An aspartate on a loop of the target, a bacterial transcription factor zinc-finger domain-containing protein, sits among the largely hydrophobic side chains of nearby strands and a helix. A 90-residue minibinder covers this site, mainly with its first helix and third strand. All structures and binding effects here are computed, and none is an experimental finding.

Target: MIPVCPKCDVPLLILRFQEVEVDYCDRCRGLWLDAGEIEELLGPQRDDMLVRALNQPAEARPTRYLCPRCDQPLHEIPVLDVKLDRCPTGHGLWFDDGELRRVLARGGAQESVAYLNALFGKT

Starting design: DERGWEEIQERWRYQVRSLFKIIRRMKENNKDMKVRIKRIKDRLYVVLEEDDTKFEIFIYANDGNYEVIEEIMEEFEEAGGIKFFFEFEQ

In silico complex, binder last:
């Protein structure tokens, strides 16, 4: 019922900004985004190469961390200069501390980066 | 089962503490930020506003957890000098 952090096993907070709801872990500062939410935060003029990397074909690189929606092991995918954790059945993406801001900044999503900085005070 | 109930209470208590930690940090970083706490059905919302920007944070509220919210809220009020008011939406 209550979603938990795949790495810390503590309950997640639900943050709402820009019409999306993201799950946040106060212990490790990681974030979970349901499928499609990263694209909404990137906006309509998002880089095709970035979107393609976010949706790359499945390659079996399982981790020990579980998807907070289905409890299957998350799989590691390379996106830009970070490695994200993706649900193999398509539920969403897990971002470690700082990774969502880095992806949004590289994608030109200045408004979304500003929201994250205002909420967490980090640049 | 009593063990299941206690684990649910501990997880909820953790969420409430995490929520108030975020509120305290944001107020310390921006004293002009307005904070409202309200409950709508099964969710406890914190609305943080500065000028035209609004952030909403929520957790799920259970019927048996109001005393925990008040306990933790009093702890943060004593430590941080922040007063909270609950609003109920019908």
């Amino acid at each position: 019922m209550i979603p938990v952090c795949p790495k810390c096993d503590v309950p997640l907070l639900i943050l709402r900004f820009q019409e999306v709801e993201v799950d946040y872990c106060d212990r490790c500062r990681g974030l979970w985004l349901d499928a499609g939410e990263i694209e909404e935060l990137l906006g309509p003029q998002r880089d095709d190469m970035l979107v393609r990397a976010l949706n790359q074909p499945a390659e079996a690189r399982p981790t020990r961390y579980l998807c907070p929606r289905c409890d299957q092991p998350l799989h590691e995918i390379p996106v830009l200069d970070v490695k994200l954790d993706r649900c193999p059945t398509g539920h969403g993406l897990w971002f470690d501390d700082g990774e969502l801001r880095r992806v949004l900044a590289r994608g030109g999503a200045q408004e979304s980066v500003a929201y994250l900085n205002a909420l967490f005070g980090k640049t | 089962d009593e063990r299941g109930w206690e684990e649910i209470q501990e997880r909820w208590r953790y969420q409430v503490r995490s929520l108030f930690k975020i509120i305290r940090r944001m107020k310390e970083n921006n004293k002009d930020m307005k904070v409202r706490i309200k409950r709508i059905k099964d969710r406890l919302y914190v609305v943080l506003e500065e000028d035209d920007t609004k952030f909403e944070i929520f957790i799920y509220a259970n019927d048996g957890n109001y005393e925990v919210i008040e306990e933790i809220m009093e702890e943060f009020e004593e430590a941080g000098g922040i007063k909270f008011f609950f609003e109920f939406e019908q």

Each mutant is built on the best design so far, the incumbent, and compared with it. All changes are in the binder.

From what the model says, Lys21Asn/Thr53Ile likely enhances binding. Position 21, on the first helix, gives up its salt bridge to target Asp26, while position 53, on the third strand, goes from grazing target Tyr115 to lying against it. Isoleucine plausibly suits that aromatic surface better than threonine, though neither change is isolated. Both are kept.

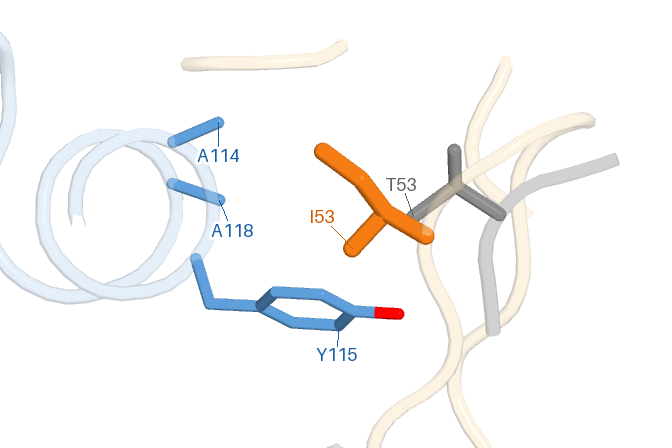
Thr53Ile near target Ala114, Tyr115 and Ala118, with the old side chain gray, the new one orange and target residues blue. Only one of the repeated predictions is pictured each time, with dashes for its possible hydrogen bonds; the text counts only contacts that most of the models share.

Arg11Ile/Lys31Phe is predicted to make the binder much stickier. Ile11, on the first helix, keeps the arginine's contact with target Pro11, and loop residue Phe31 reaches target Ala118, where lysine had no steady partner. Binder Asn21 also gains a hydrogen bond to target Asp26. Trading charges for hydrophobic groups at nonpolar spots may explain the gain, and the pair carries forward.

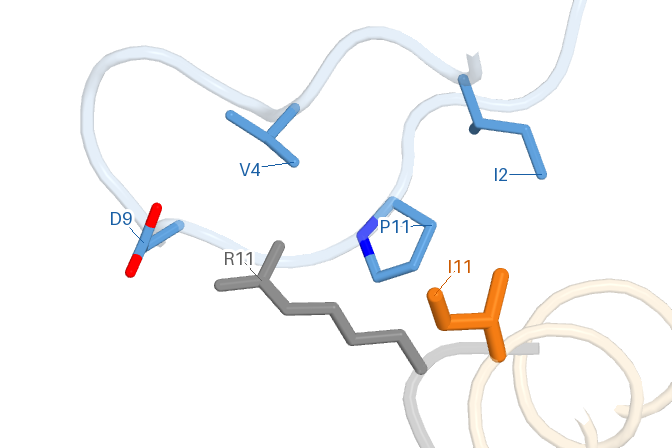
Arg11Ile beside target Ile2, Val4, Asp9 and Pro11.

Met26His is expected to associate far less readily than the incumbent. This first-helix methionine rests against target Ala118 and Leu119, whereas histidine only hydrogen-bonds to the Ala118 backbone. A polar bond seems a poor substitute for that hydrophobic cover, and Met26 stays.

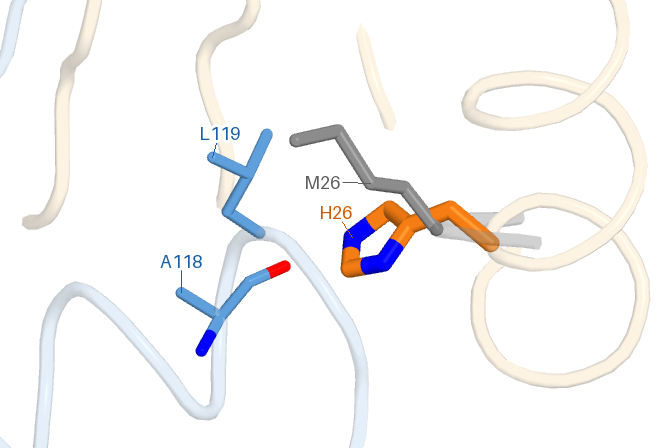
Met26His with target Ala118 and Leu119.

By the model's account, Asn29Ala leaves binding about the same. Either side chain, late in the first helix, meets target Gly121, so the amide appears dispensable. The incumbent stands.

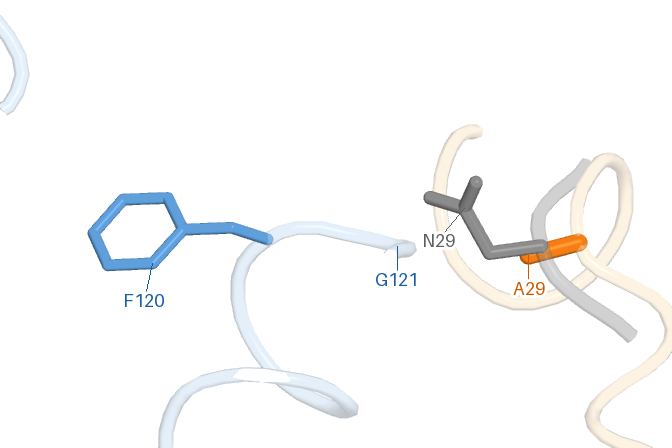
Asn29Ala next to target Phe120 and Gly121.

Ile22Leu makes the binder less sticky in the prediction. Leucine keeps this first-helix position against target Tyr24 and Leu119 and adds Leu15, but binder Arg25 loses target Arg29 and its hydrogen bond to the Leu119 backbone. The different branching may unsettle its neighbours, and Ile22 remains.

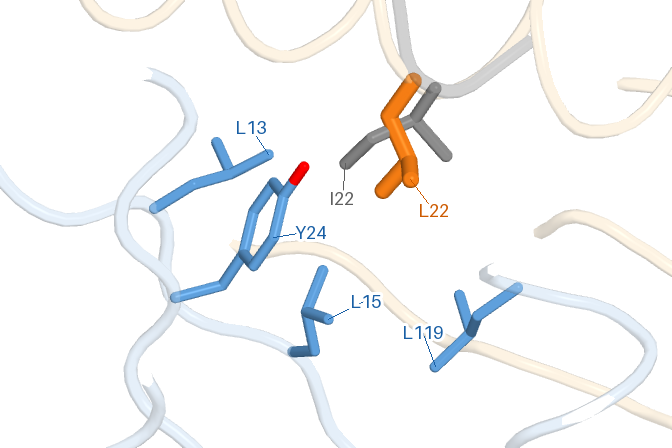
Ile22Leu among target Leu13, Leu15, Tyr24 and Leu119.

Arg25Ile/Asn29Leu is computed to associate much less readily. Arg25, on the first helix, hydrogen-bonds to target Tyr24 and the Leu119 backbone and lies along Phe120 and Arg29, despite the like charge. Isoleucine touches only Leu119, while Leu29 moves from target Gly121 to Ala118 and Lys122. Losing arginine's reach is a plausible cost, and the pair is dropped.

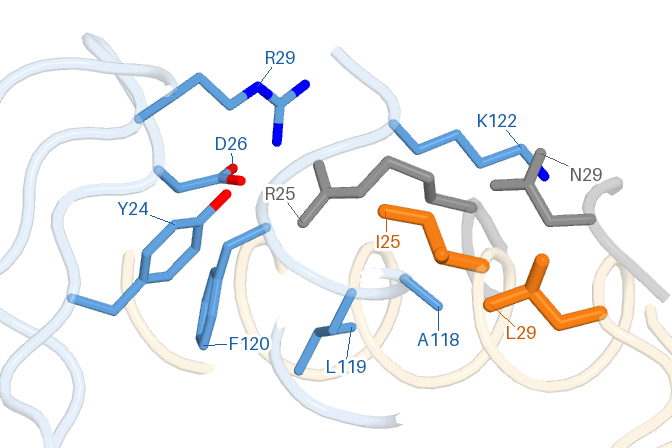
Arg25Ile/Asn29Leu with target Tyr24, Arg29, Ala118, Leu119, Phe120 and Lys122.

The model suggests that Ile11Leu/Ile59Ala greatly diminishes binding. Leu11 touches target Ile2 as well as Pro11, and third-strand position 59 loses a faint contact with target Leu13. These small differences explain little, although alanine might leave the binder's own core underfilled. Neither change is kept.

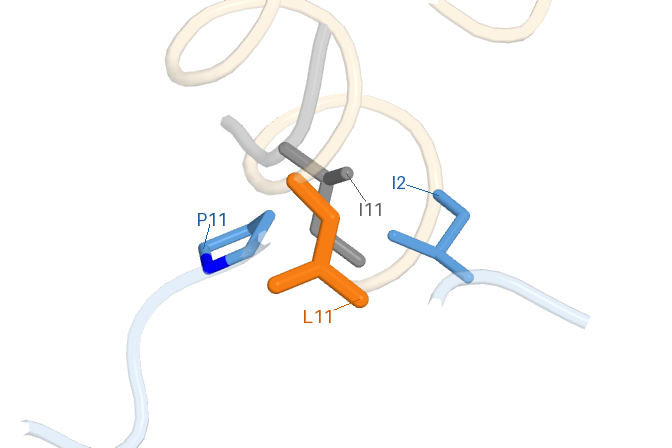
Ile11Leu beside target Ile2 and Pro11.

Arg25Met/Ile53Leu is predicted to render the binder less sticky. Leu53 still meets target Tyr115, but Met25 only brushes target Tyr24, Arg29 and Leu119. Methionine has length without arginine's hydrogen-bond donors, which may account for the loss. The incumbent holds.

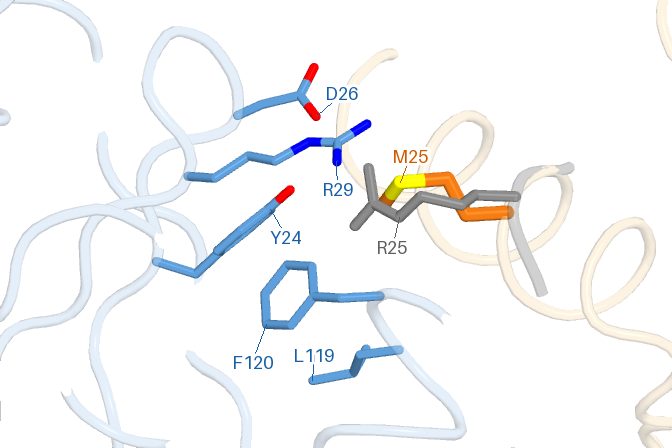
Arg25Met near target Tyr24, Arg29, Leu119 and Phe120.

Ile22Phe is expected to associate far less readily. The ring extends beyond target Tyr24 and Leu119 to Leu13, Leu15 and Phe120, yet binder Asn21 loses its hold on target Asp26. As with leucine, broader contact comes with a disturbed neighbour, suggesting a space that fits isoleucine's shape. Ile22 stays.

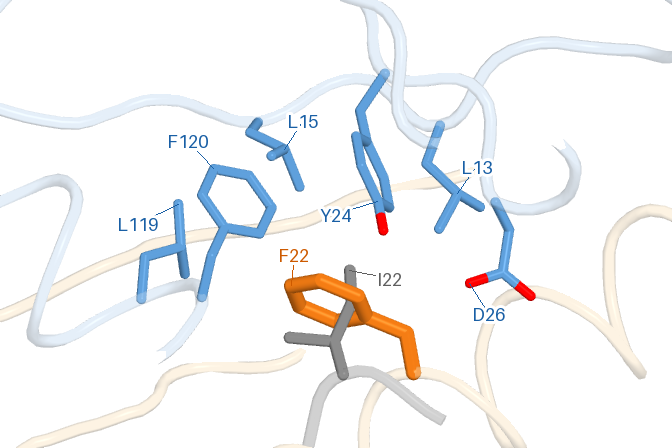
Ile22Phe among target Leu13, Leu15, Tyr24, Leu119 and Phe120.

According to the model, Arg25Leu/Ile53Met likely weakens binding. Leu25 makes none of arginine's hydrogen bonds and only skims target Arg29 and Leu119. Met53 touches target Ala114 alongside Tyr115, but binder Asp52 loses its backbone hydrogen bond to Tyr115. The missing polar links may be the cause, and the mutant is set aside.

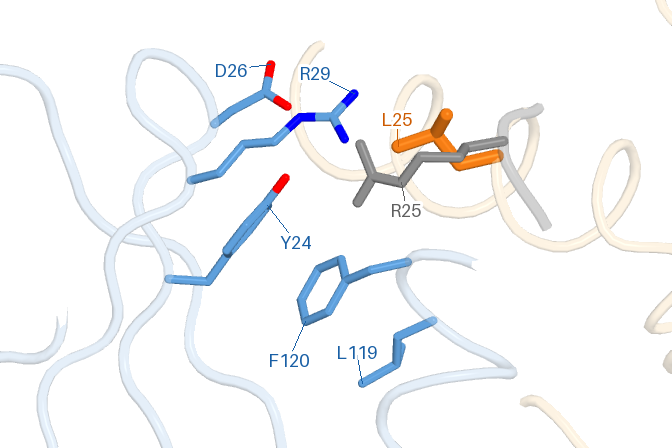
Arg25Leu near target Tyr24, Arg29, Leu119 and Phe120.

Phe58Ile makes the binder stickier in the prediction. This third-strand residue retains its backbone pairing with target Ile14 and its side-chain contacts with Ile14 and Arg16, and lets go of Glu21. No new contact explains the gain, though a beta-branched residue may steady the paired strand. This mutant becomes the incumbent.

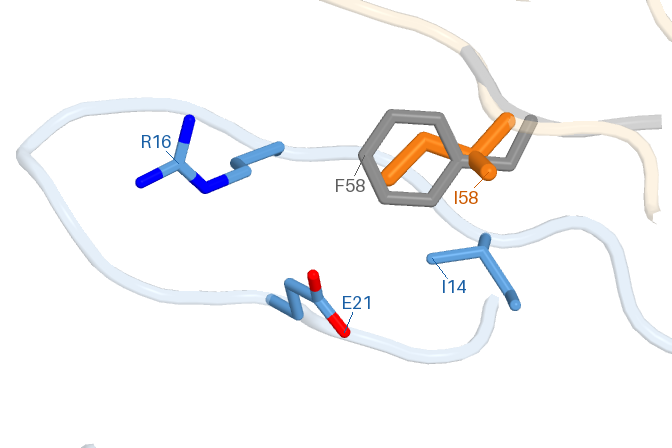
Phe58Ile with target Ile14, Arg16 and Glu21.

Asn21Arg is computed to associate less readily. Arginine replaces asparagine's hydrogen bond to target Asp26 with a salt bridge, like the one the original lysine made. A short, neutral side chain may fit here at less cost in flexibility and desolvation. Asn21 is retained.

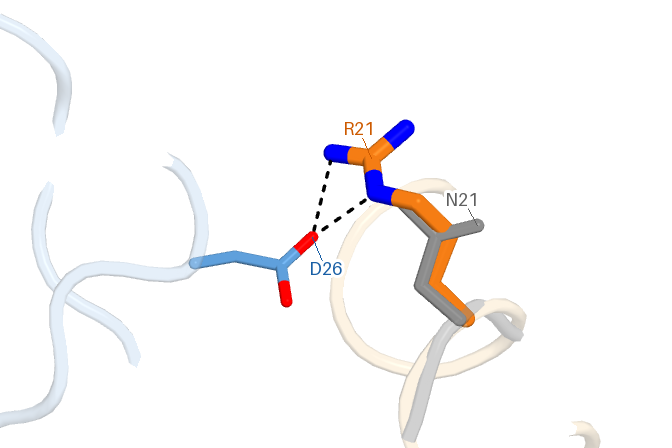
Asn21Arg facing target Asp26.

From what the model says, Arg13Leu/Phe55Leu sharply diminishes binding. First-helix position 13 has no steady target contact in either form. Phe55, on the third strand, spans target Phe17, Tyr115 and Leu119, whereas leucine reaches only Phe17. The smaller side chain probably underfills this pocket, and both changes are discarded.

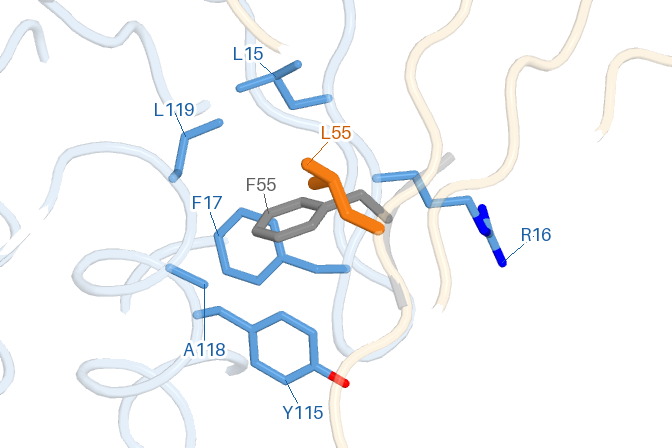
Phe55Leu among target Phe17, Tyr115, Ala118 and Leu119.

Met26Asn/Glu74Lys is predicted to leave the binder much less sticky. Like histidine, Asn26 trades hydrophobic contact with target Ala118 and Leu119 for a hydrogen bond to the Ala118 backbone. Position 74, on the second helix, stays clear of the target, so position 26 is the likelier cause. Neither is adopted.

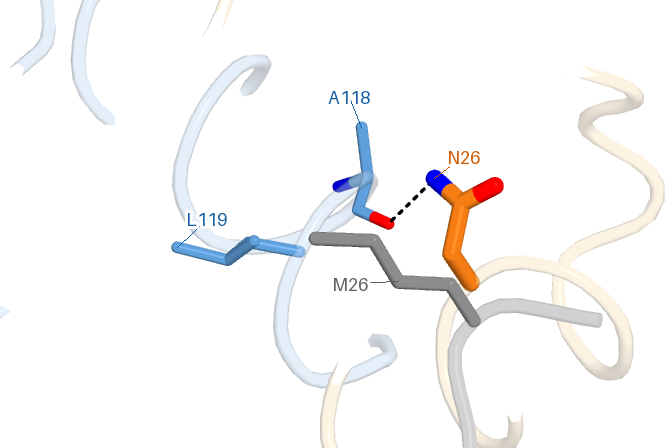
Met26Asn with target Ala118 and Leu119.

Asn29Lys/Lys54Val is expected to associate far less readily. Lys29 leaves target Gly121 to hydrogen-bond with the Phe120 backbone, while third-strand position 54 remains marginal. Binder Arg25 loses target Leu119 and Phe120 and pairs with Asp26, perhaps displaced by the new positive charge nearby. The incumbent is unchanged.

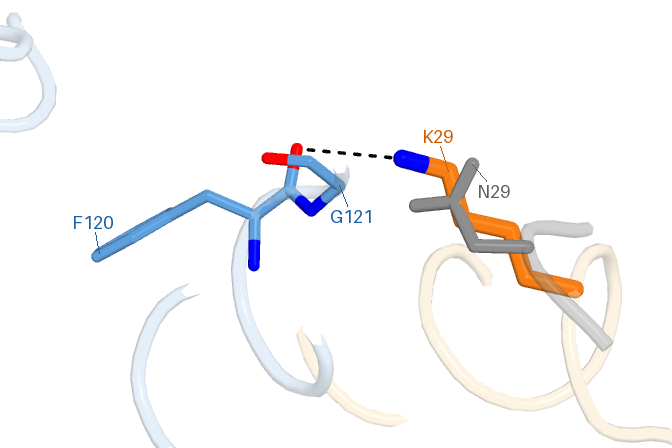
Asn29Lys next to target Phe120 and Gly121.

The model indicates that Asn29Lys/Asp52Gly greatly weakens binding. Lys29 only grazes target Asn117 and Gly121, and glycine at loop position 52 loses the backbone hydrogen bond to target Tyr115. Binder Arg25 shifts as before, which casts suspicion on lysine, though glycine may also loosen the loop. The pair is rejected.

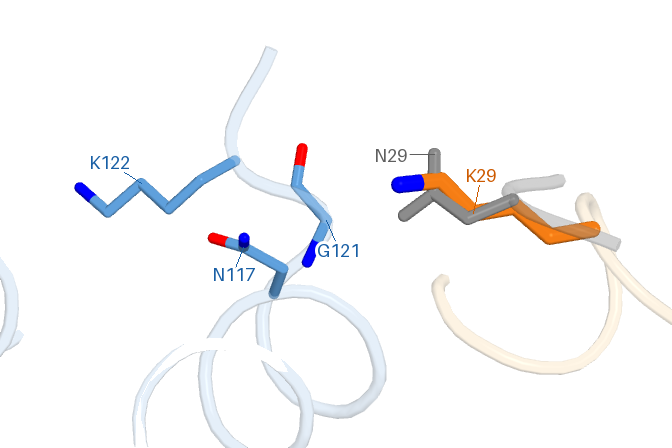
Asn29Lys near target Asn117, Gly121 and Lys122, with the old binder laid onto the new pose.

Ser18Asn/Met26Ile renders the binder far less sticky in the prediction. Position 18, on the first helix, moves from target Asp26 to Leu13, and binder Asn21 loses its hydrogen bond to Asp26. Ile26 keeps target Leu119 but not Ala118, possibly for lack of methionine's reach. Either change could be responsible, and neither is kept.

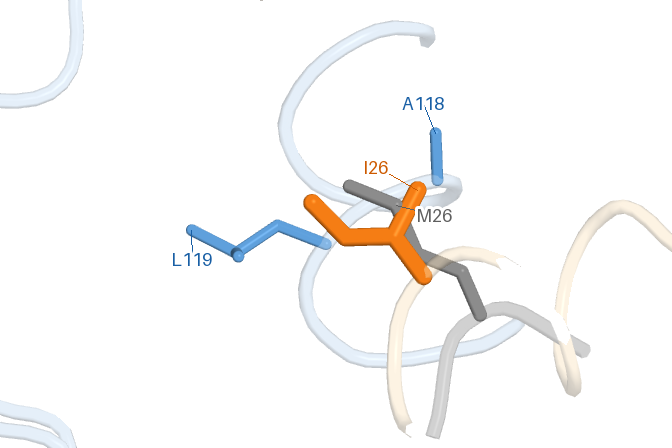
Met26Ile with target Ala118 and Leu119.

Phe55Leu/Met73Leu is computed to associate much less readily. Leu55 holds target Phe17 and Leu119 but again misses Tyr115, while second-helix position 73 makes no steady target contact. The repeated loss points to the missing ring, although Phe55Leu is never tested alone. The incumbent stays.

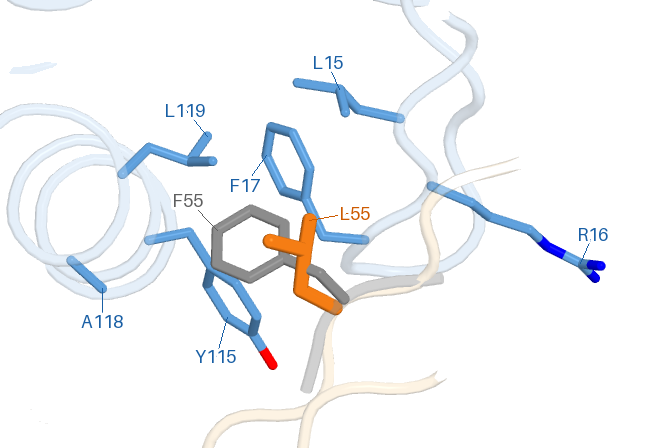
Phe55Leu beside target Phe17, Tyr115, Ala118 and Leu119.

The best design overall carries Arg11Ile/Lys21Asn/Lys31Phe/Thr53Ile/Phe58Ile. It is predicted to bind far better than the start, with a confidently modelled interface.

Final design: DERGWEEIQEIWRYQVRSLFNIIRRMKENNFDMKVRIKRIKDRLYVVLEEDDIKFEIIIYANDGNYEVIEEIMEEFEEAGGIKFFFEFEQ

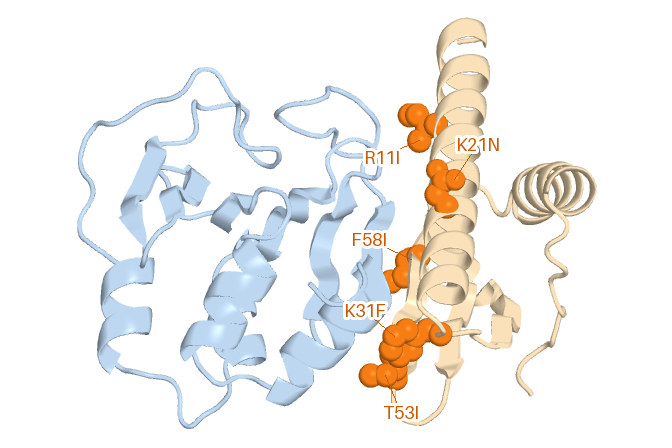
The whole final complex, with the target pale blue, the binder pale orange and side chains that differ from the start as orange spheres.

The predictions favor a binder that pairs a strand with the target's and covers the adjoining helix with well-fitted hydrophobic groups. Binder Glu56 and Ile58 pair with the backbone of target Arg16 and Ile14, and isoleucine is preferred to phenylalanine at 58. Binder Ile22, Met26 and Phe55 surround target Leu119, apparently calling for a beta-branched, a long nonpolar and an aromatic side chain, respectively. Hydrophobic residues at binder positions 11, 31 and 53 suit target Pro11, Ala118 and Tyr115, though each arrived with another change.

Among polar contacts, the predictions favor neutral Asn21 facing target Asp26, and Arg25 linking target Tyr24 to the Leu119 backbone. Binder position 29 accepts asparagine or alanine. They argue against leucine or phenylalanine at binder position 22, polar residues at 26 and arginine at 21 and, on evidence from paired changes, against aliphatic residues at 25, lysine at 29 and leucine at 55. An added salt bridge to target Asp26 is no sign of progress in itself, since it repeatedly accompanies weaker predicted binding.